# Fitting a minibinder to an RTX toxin-activating lysine-acyltransferase

The site on this bacterial RTX toxin-activating lysine-acyltransferase posed a problem of mixed chemistry: a binder had to cover exposed methionine and valine side chains while accommodating the polar and charged groups beside them. All structures and changes in binding described here were computed, not measured.

Target sequence: MTHKNNGDTGASPFTHDAPEGAVRSVSQVFGEVVWLMSQSPLHKNFFIADLEWMIMVPVMLKQFRMFYDQDKPIGCAFWGTVSDEVEERLKSGNAKLKPQDWKSGDNLWCIEVIAPFGGHEAMLQDLKENVFAEREISYLWNEDGKGVVKSV

Starting binder, 71 residues: SWPEDDTIDMLLSFSLDSIYVLLFEDEDMKKAYRKMVKDAMASGDEERIRKVKELIERAKEAYEEWKRKNQ

Backbone model:
Amino acid sequence: MTHKNNGDTGASPFTHDAPEGAVRSVSQVFGEVVWLMSQSPLHKNFFIADLEWMIMVPVMLKQFRMFYDQDKPIGCAFWGTVSDEVEERLKSGNAKLKPQDWKSGDNLWCIEVIAPFGGHEAMLQDLKENVFAEREISYLWNEDGKGVVKSV
Amino acid sequence: SWPEDDTIDMLLSFSLDSIYVLLFEDEDMKKAYRKMVKDAMASGDEERIRKVKELIERAKEAYEEWKRKNQ
Repeated sequence: MTHKNNGDTGASPFTHDAPEGAVRSVSQVFGEVVWLMSQSPLHKNFFIADLEWMIMVPVMLKQFRMFYDQDKPIGCAFWGTVSDEVEERLKSGNAKLKPQDWKSGDNLWCIEVIAPFGGHEAMLQDLKENVFAEREISYLWNEDGKGVVKSV
Repeated sequence: SWPEDDTIDMLLSFSLDSIYVLLFEDEDMKKAYRKMVKDAMASGDEERIRKVKELIERAKEAYEEWKRKNQ
């Protein structure tokens, strides 16, 4: 059984494929993510050094998904399957991962969603439905200045 | 899979040495790494060969250091 867009190729709220047969490189995806971060008040103050552990590692592992409006990136999400030990660190608010942490076990976490134009809930739901076959995805959410563990 | 020349360049550009551990410890990254080395060595492209040899040396050094710290 296939899931398809409604046939309105120009009005889809987002897509996940490279536009019209374009081959994506690591550097091209990286550039789009950095641009999204620059548009995000939450992410524009990250250090350039954070890009290595937070972005390059999951991109290299193909543990990421881009969201587009036509040819324009509008969001991205990065996930890990982590060990119990790494999960406990994430629950305590320590989201900085070593490269080995991203694929260290079986606990599914969305480590970061960058959605400067809105839609992060729809993006998380898309991951659950279309990437992880309805598997529960844990993530941290800022609620009144505190990190709260949530799931979709 | 990622275009190999771009991937070699990106790996060489980062200062995060622990990323190289994945080339030895992650089965998918290990396979991609072996293929990248094989393709570069067979390419006849002197610049590509030079870059992948540099990557091999840096990755080996980083992995040996990581093993010492984690044993």

Every replacement was made in the binder, and each mutant was compared with the template, the best design up to that point.

## 1. Phe14→Trp and Ile19→Phe

With Phe14→Trp and Ile19→Phe, predicted target binding was greatly diminished. In the template, Phe14 lay against target Phe30, Glu52 and Met56, and Ile19 against target Met56 and Val57. The mutant had no reliable pose. Enlarging both neighbours of Met56 may have crowded it, but neither replacement could be blamed alone.

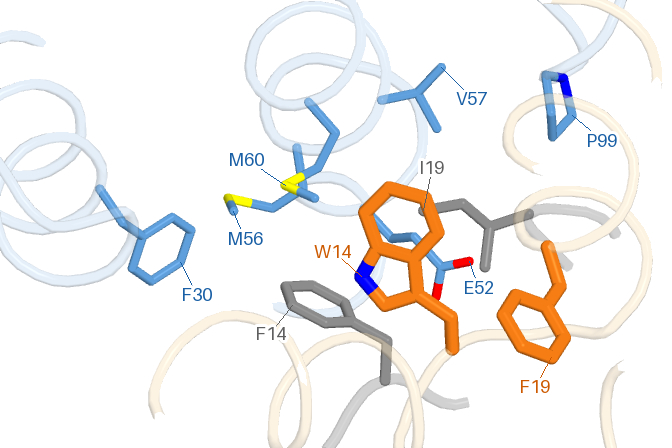
Phe14→Trp and Ile19→Phe near target Phe30, Glu52, Met56 and Val57, with old side chains gray, new ones orange and target residues blue. Dashes in these pictures mark polar contacts in a single prediction; the text counts only contacts that most of the models share.

## 2. Leu11→Ile and Ile19→Thr

In the Leu11→Ile, Ile19→Thr mutant, modelled recognition was far poorer than in the template. Leu11 had covered target Met56 and Met60, and no dependable complex emerged. Isoleucine branches closer to the backbone and threonine adds a hydroxyl, so either could have disturbed this nonpolar packing.

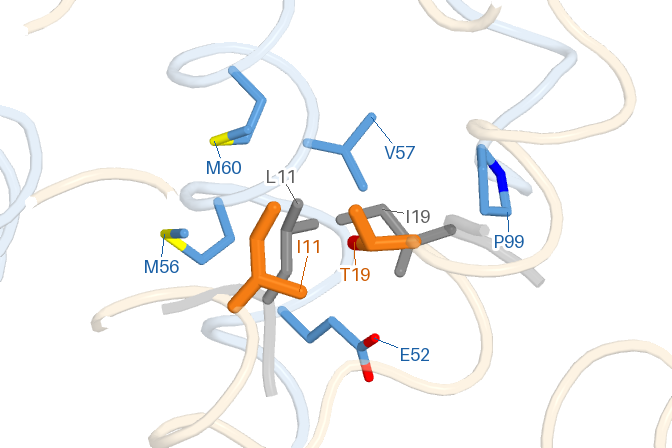
Leu11→Ile and Ile19→Thr near target Met56, Val57 and Met60.

## 3. Leu11→Glu

The predicted effect of Leu11→Glu was much weaker binding. The mutant could not be placed with confidence. Target Met56 and Met60 offered a carboxylate no charge partner, so stripping away its water was probably costly.

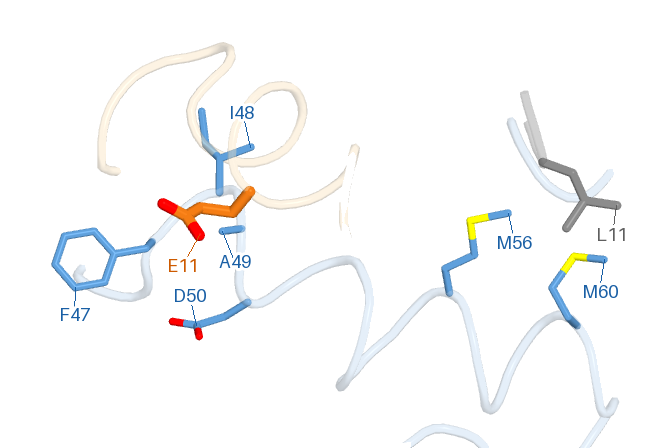
Leu11→Glu laid onto the template's pose, near target Asp50, Met56 and Met60.

## 4. Phe14→Tyr and Met29→Phe

Phe14→Tyr with Met29→Phe gave a loss of predicted affinity. Tyr14 kept target Glu52 and Met56 but exchanged Phe30 for Met60, which Phe29 also touched, as Met29 had. Binder Trp2 lost target Arg24 and Val29. Two rings beside Met60 may have fitted poorly, though this mutant could not separate their effects.

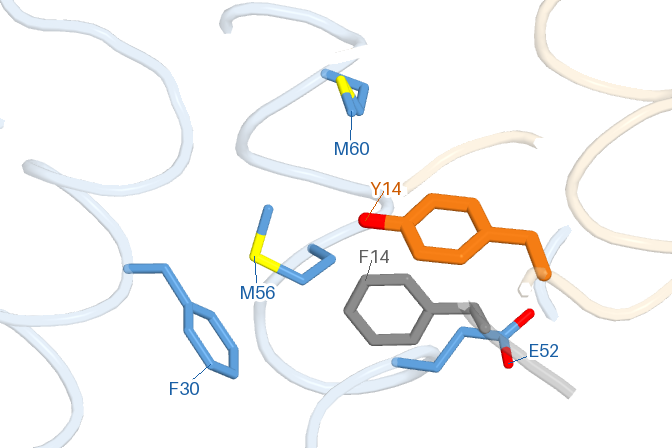
Phe14→Tyr beside target Phe30, Glu52, Met56 and Met60.

## 5. Leu11→Met

When the binder underwent Leu11→Met, the complex was predicted to form less readily. Met11 retained target Met60 but lost Met56. Hydrophobicity alone was evidently insufficient, and leucine's compact, forked shape probably fitted better than a flexible chain.

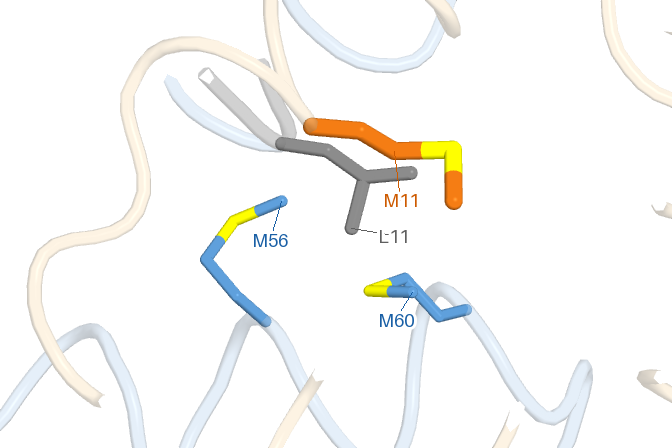
Leu11→Met beside target Met56 and Met60.

## 6. Phe14→Tyr

With Phe14→Tyr alone, computed affinity roughly matched that of the template, which was retained. Tyr14 gave up target Phe30, added Val57 and Met60, and hydrogen-bonded to the Met56 backbone. These changes apparently balanced, pointing to Phe29, alone or with Tyr14, as the liability in mutant 4.

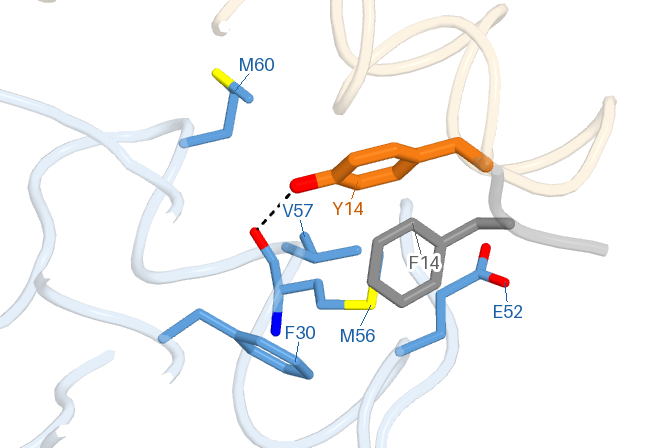
Phe14→Tyr among target Phe30, Glu52, Met56, Val57 and Met60.

## 7. Asp6→Ser and Phe14→Leu

With Asp6→Ser and Phe14→Leu, predicted target binding was enhanced, and this mutant became the template. Asp6 had hydrogen-bonded to target Val26 and Ser27, whereas Ser6 only grazed that stretch. Leu14 kept target Glu52 and Met56 but released Phe30.

Elsewhere, binder Ser18 gained a hydrogen bond to target Glu52, and binder Val21 and Leu22 reached target Pro99 and Met60, respectively. A smaller residue at 14 may have let the second helix settle better, but neither replacement was isolated.

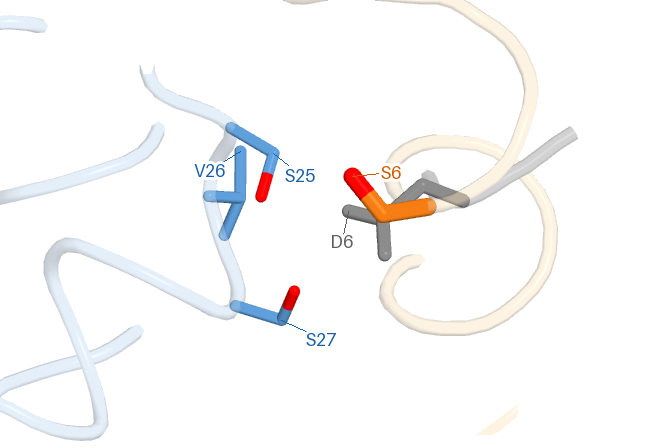
Asp6→Ser beside target Ser25, Val26 and Ser27.

## 8. Leu11→Val

In the Leu11→Val mutant, modelled recognition was poorer than in the template. Leu11 now packed only against target Met60, and Val11 did the same, while binder Trp2 lost target Val29. The contacts explained little, although shorter valine may have covered Met60 less fully.

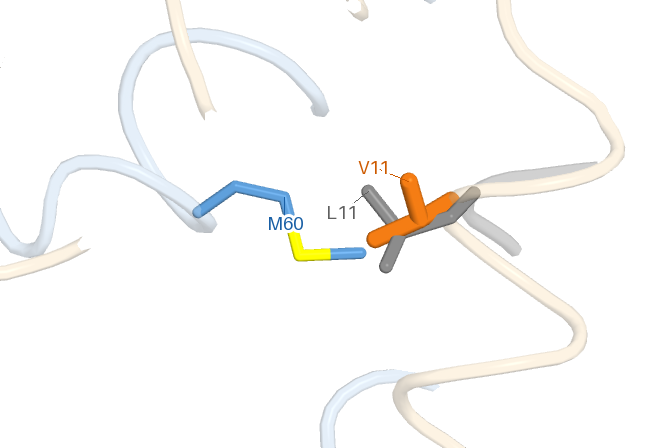
Leu11→Val beside target Met60.

## 9. Leu11→Glu and Ser13→Asp

The computed effect of Leu11→Glu with Ser13→Asp was far weaker binding. No trustworthy pose was found. Glu11 again put charge where leucine had met target Met60, which had sufficed for a large predicted loss in mutant 3. Ser13 had only brushed target Glu52, and aspartate there may have added repulsion.

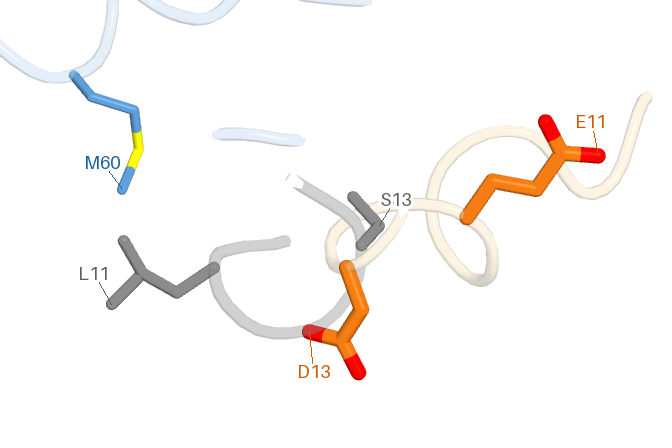
Leu11→Glu and Ser13→Asp laid onto the template's pose, with target Met60.

## 10. Leu14→Tyr and Val21→Asp

Leu14→Tyr with Val21→Asp brought a large loss of predicted affinity. Leu14 had rested on target Glu52 and Met56, and Val21 on target Pro99 and Gln100; the mutant's placement was uncertain. Since tyrosine had been tolerated at 14 in the earlier template, a charge against the proline ring was the likelier cause, though unproven.

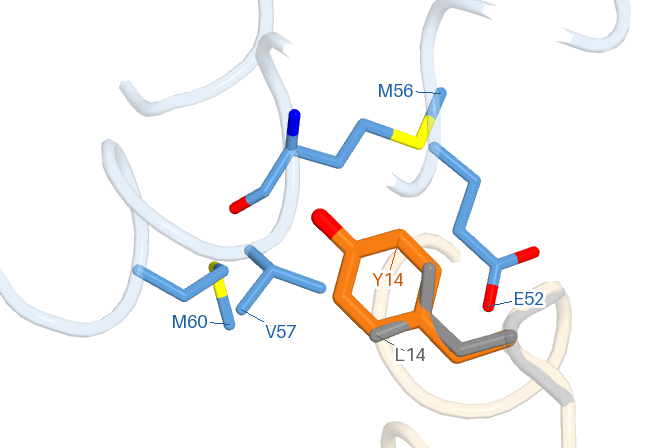
Leu14→Tyr laid onto the template's pose, near target Glu52, Met56, Val57 and Met60.

## 11. Ser6→Tyr

After Ser6→Tyr, the complex was expected to form less readily. Serine's light touch on target Ser25, Val26 and Ser27 gave way to packing against Ser27, without a hydrogen bond. A bulky ring seemed ill suited to this stretch of small residues and exposed backbone.

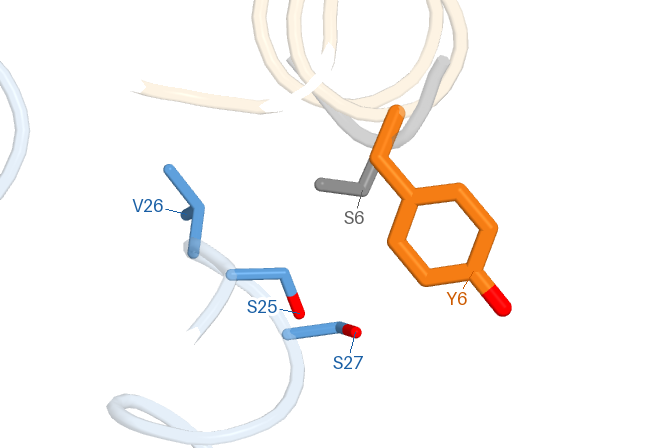
Ser6→Tyr beside target Ser25, Val26 and Ser27.

## 12. Thr7→Val and Leu22→Lys

With Thr7→Val and Leu22→Lys, computed affinity fell far below that of the template. No convincing pose remained. Thr7 had only skimmed target Val26 and Met60, whereas Leu22 had packed against target Met60 and Leu61. Lysine on that greasy surface was the more plausible culprit, but it was not tested alone.

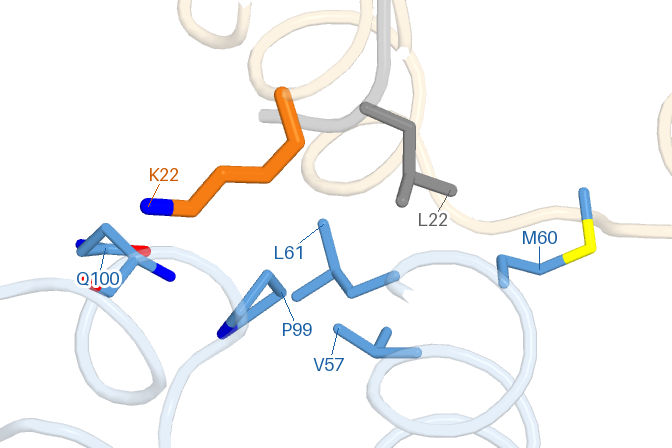
Leu22→Lys laid onto the template's pose, near target Val57, Met60 and Leu61.

## 13. Ser6→Thr and Leu14→Gln

With Ser6→Thr and Leu14→Gln, predicted target binding was sharply diminished. The binder shifted: Thr6 left the target Ser25 region and just reached Met60, Gln14 made no lasting contact, and binder Trp2 lost target Ser25, Val26 and Val29. Removing leucine's nonpolar cover from target Met56 may have released the pose, though Thr6 could have contributed.

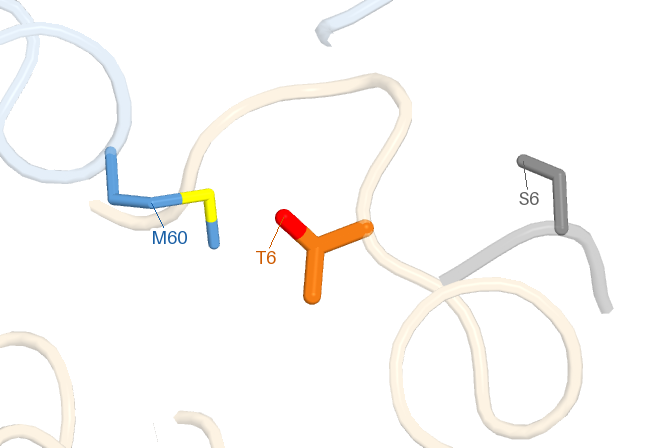
Ser6→Thr near target Met60, with the template laid onto the mutant's pose.

## 14. Trp2→Phe

In the Trp2→Phe mutant, modelled recognition about equalled that of the template, and Trp2 stayed. Phenylalanine kept target Ser25, Val26, Val59, Lys62 and Phe64, but lost Val29 and the hydrogen bond to the Val59 backbone. Aromatic packing therefore appeared to matter more than that bond.

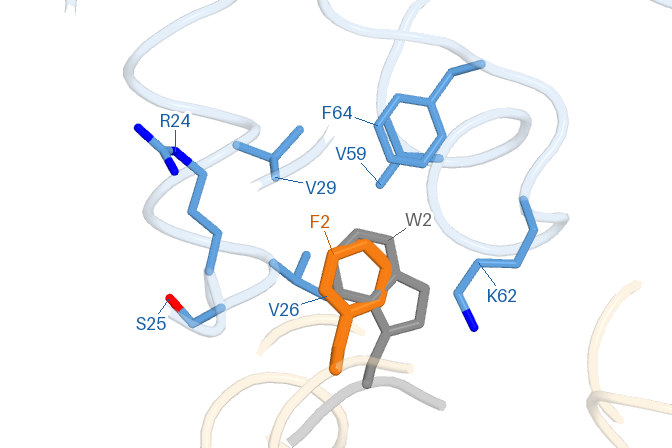
Trp2→Phe among target Ser25, Val26, Val29, Val59, Lys62 and Phe64.

## 15. Glu4→Gln and Val21→His

The predicted effect of Glu4→Gln with Val21→His was stronger binding, and both were carried into the template. Residue 4 had no consistent target contact before or after. His21 preserved valine's packing on target Pro99 and Gln100 and added a hydrogen bond to Gln100. A ring that both packs and bonds offered the clearer explanation, although removing the charge at 4 may also have helped.

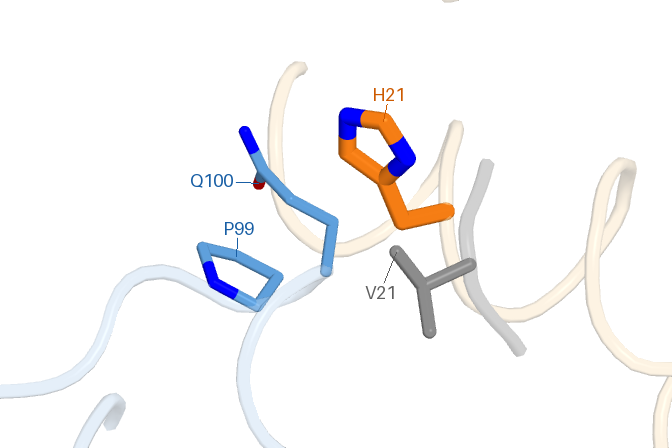
Val21→His beside target Pro99 and Gln100.

## 16. Met10→Trp and Leu14→Lys

Met10→Trp with Leu14→Lys produced a steep loss of predicted affinity. Met10 had nestled among target Val26, Phe30, Met56 and Met60, and the mutant gave no credible pose. Tryptophan may have been too large there, or Lys14 too polar for target Met56 despite the opposite charge of Glu52 nearby.

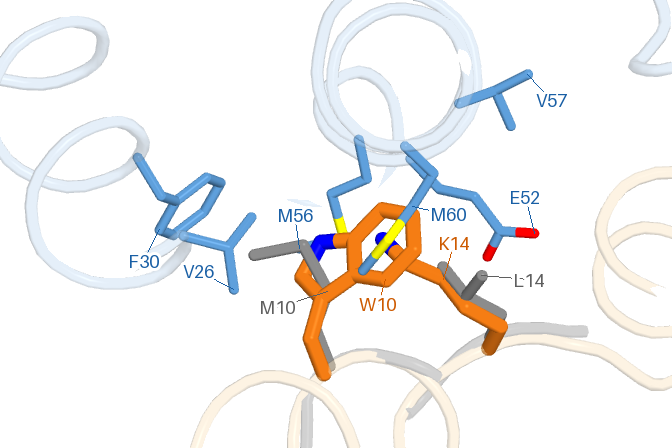
Met10→Trp and Leu14→Lys laid onto the template's pose, near target Val26, Phe30, Glu52, Met56 and Met60.

## 17. Leu11→Val and Leu14→Asp

When the binder underwent Leu11→Val and Leu14→Asp, the complex was predicted to form far less readily. The leucines had covered target Met60 and Met56, and without them the pose was unresolved. Val11 alone had cost less in mutant 8, suggesting that Asp14, placed by the like-charged target Glu52, deepened the loss.

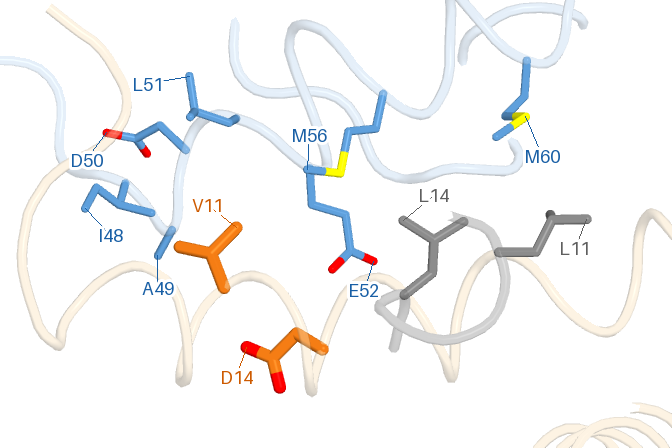
Leu11→Val and Leu14→Asp laid onto the template's pose, near target Asp50, Glu52, Met56 and Met60.

## 18. Ser6→Asp

With Ser6→Asp, computed affinity rose above that of the template, and the replacement was kept. Unlike serine, the restored aspartate packed against target Ser25 and Ser27 and hydrogen-bonded to the Val26 and Ser27 backbone and the Ser27 side chain. A carboxylate is well suited to accepting such bonds from backbone amides at the start of a helix. In hindsight, Leu14 had probably driven the gain in mutant 7.

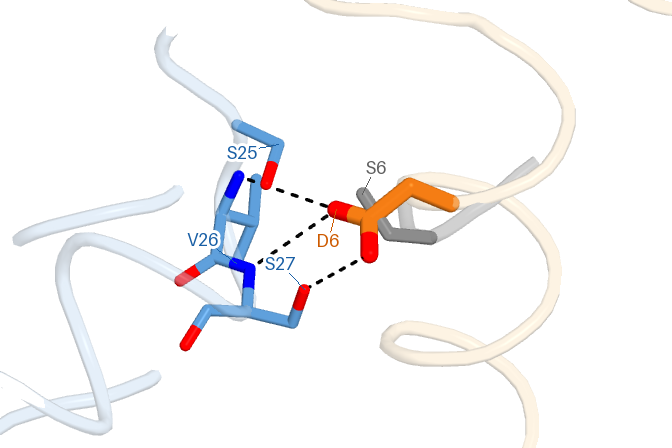
Ser6→Asp beside target Ser25, Val26 and Ser27.

## 19. Leu11→Phe and Ser18→Lys

With Leu11→Phe and Ser18→Lys, predicted target binding was greatly diminished. Leu11 had packed on target Met60 and Ser18 had hydrogen-bonded to target Glu52, but the mutant found no secure placement. Lysine could in principle have paired with Glu52; its length, or the bulk of Phe11, may have prevented a fit.

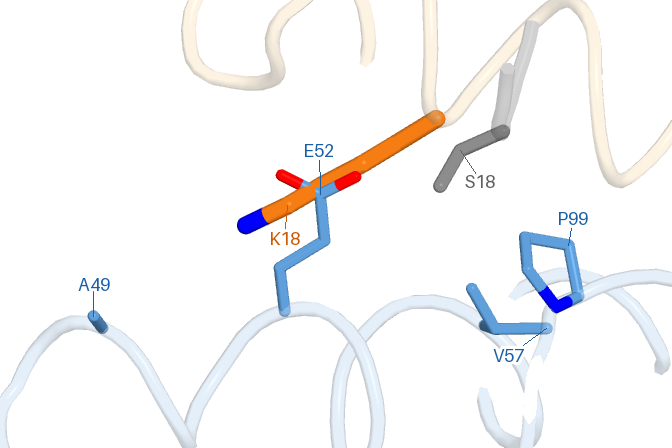
Ser18→Lys laid onto the template's pose, near target Ala49, Glu52, Val57 and Pro99.

## The resulting design and what the target wanted

Mutant 18 was the best overall, with a confidently modelled interface and far better predicted binding than the starting binder. It differed from the start by Glu4→Gln, Phe14→Leu and Val21→His.

Final sequence: SWPQDDTIDMLLSLSLDSIYHLLFEDEDMKKAYRKMVKDAMASGDEERIRKVKELIERAKEAYEEWKRKNQ

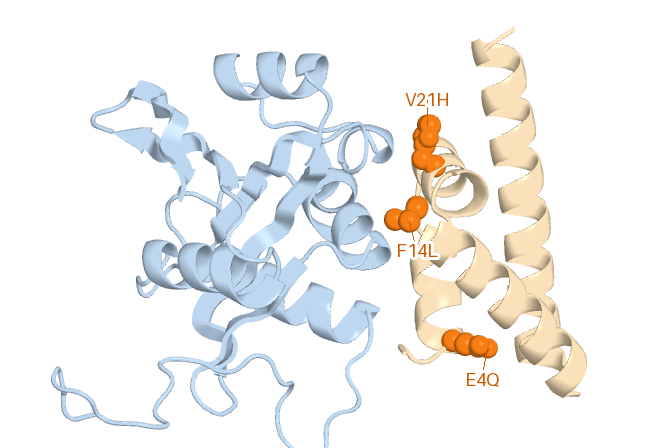
The final complex, with the target pale blue, the binder pale orange and side chains that differ from the start as orange spheres.

The predictions favored a nonpolar core over target Val26, Phe30, Met56, Met60 and Leu61, supplied by binder Met10, Leu11, Leu14 and Leu22. Position 11 had the firmest evidence, as leucine outperformed methionine, valine and glutamate individually. Position 2 accepted either tryptophan or phenylalanine against target Val59 and Phe64.

At the rim, they favored aspartate at 6 for target Val26 and Ser27, and probably histidine at 21 for target Pro99 and Gln100. Binder Ser15 and Ser18 hydrogen-bonded to target Glu52, and binder Asp26 formed a salt bridge with target Lys103, although none was tested alone.

They argued against charge at 11 and a bulky ring at 6. On the weaker evidence of paired replacements, they also disfavored charged residues or glutamine at 14, aspartate at 21, lysine at 18 or 22, and larger aromatics at 10, 11, 19 or 29.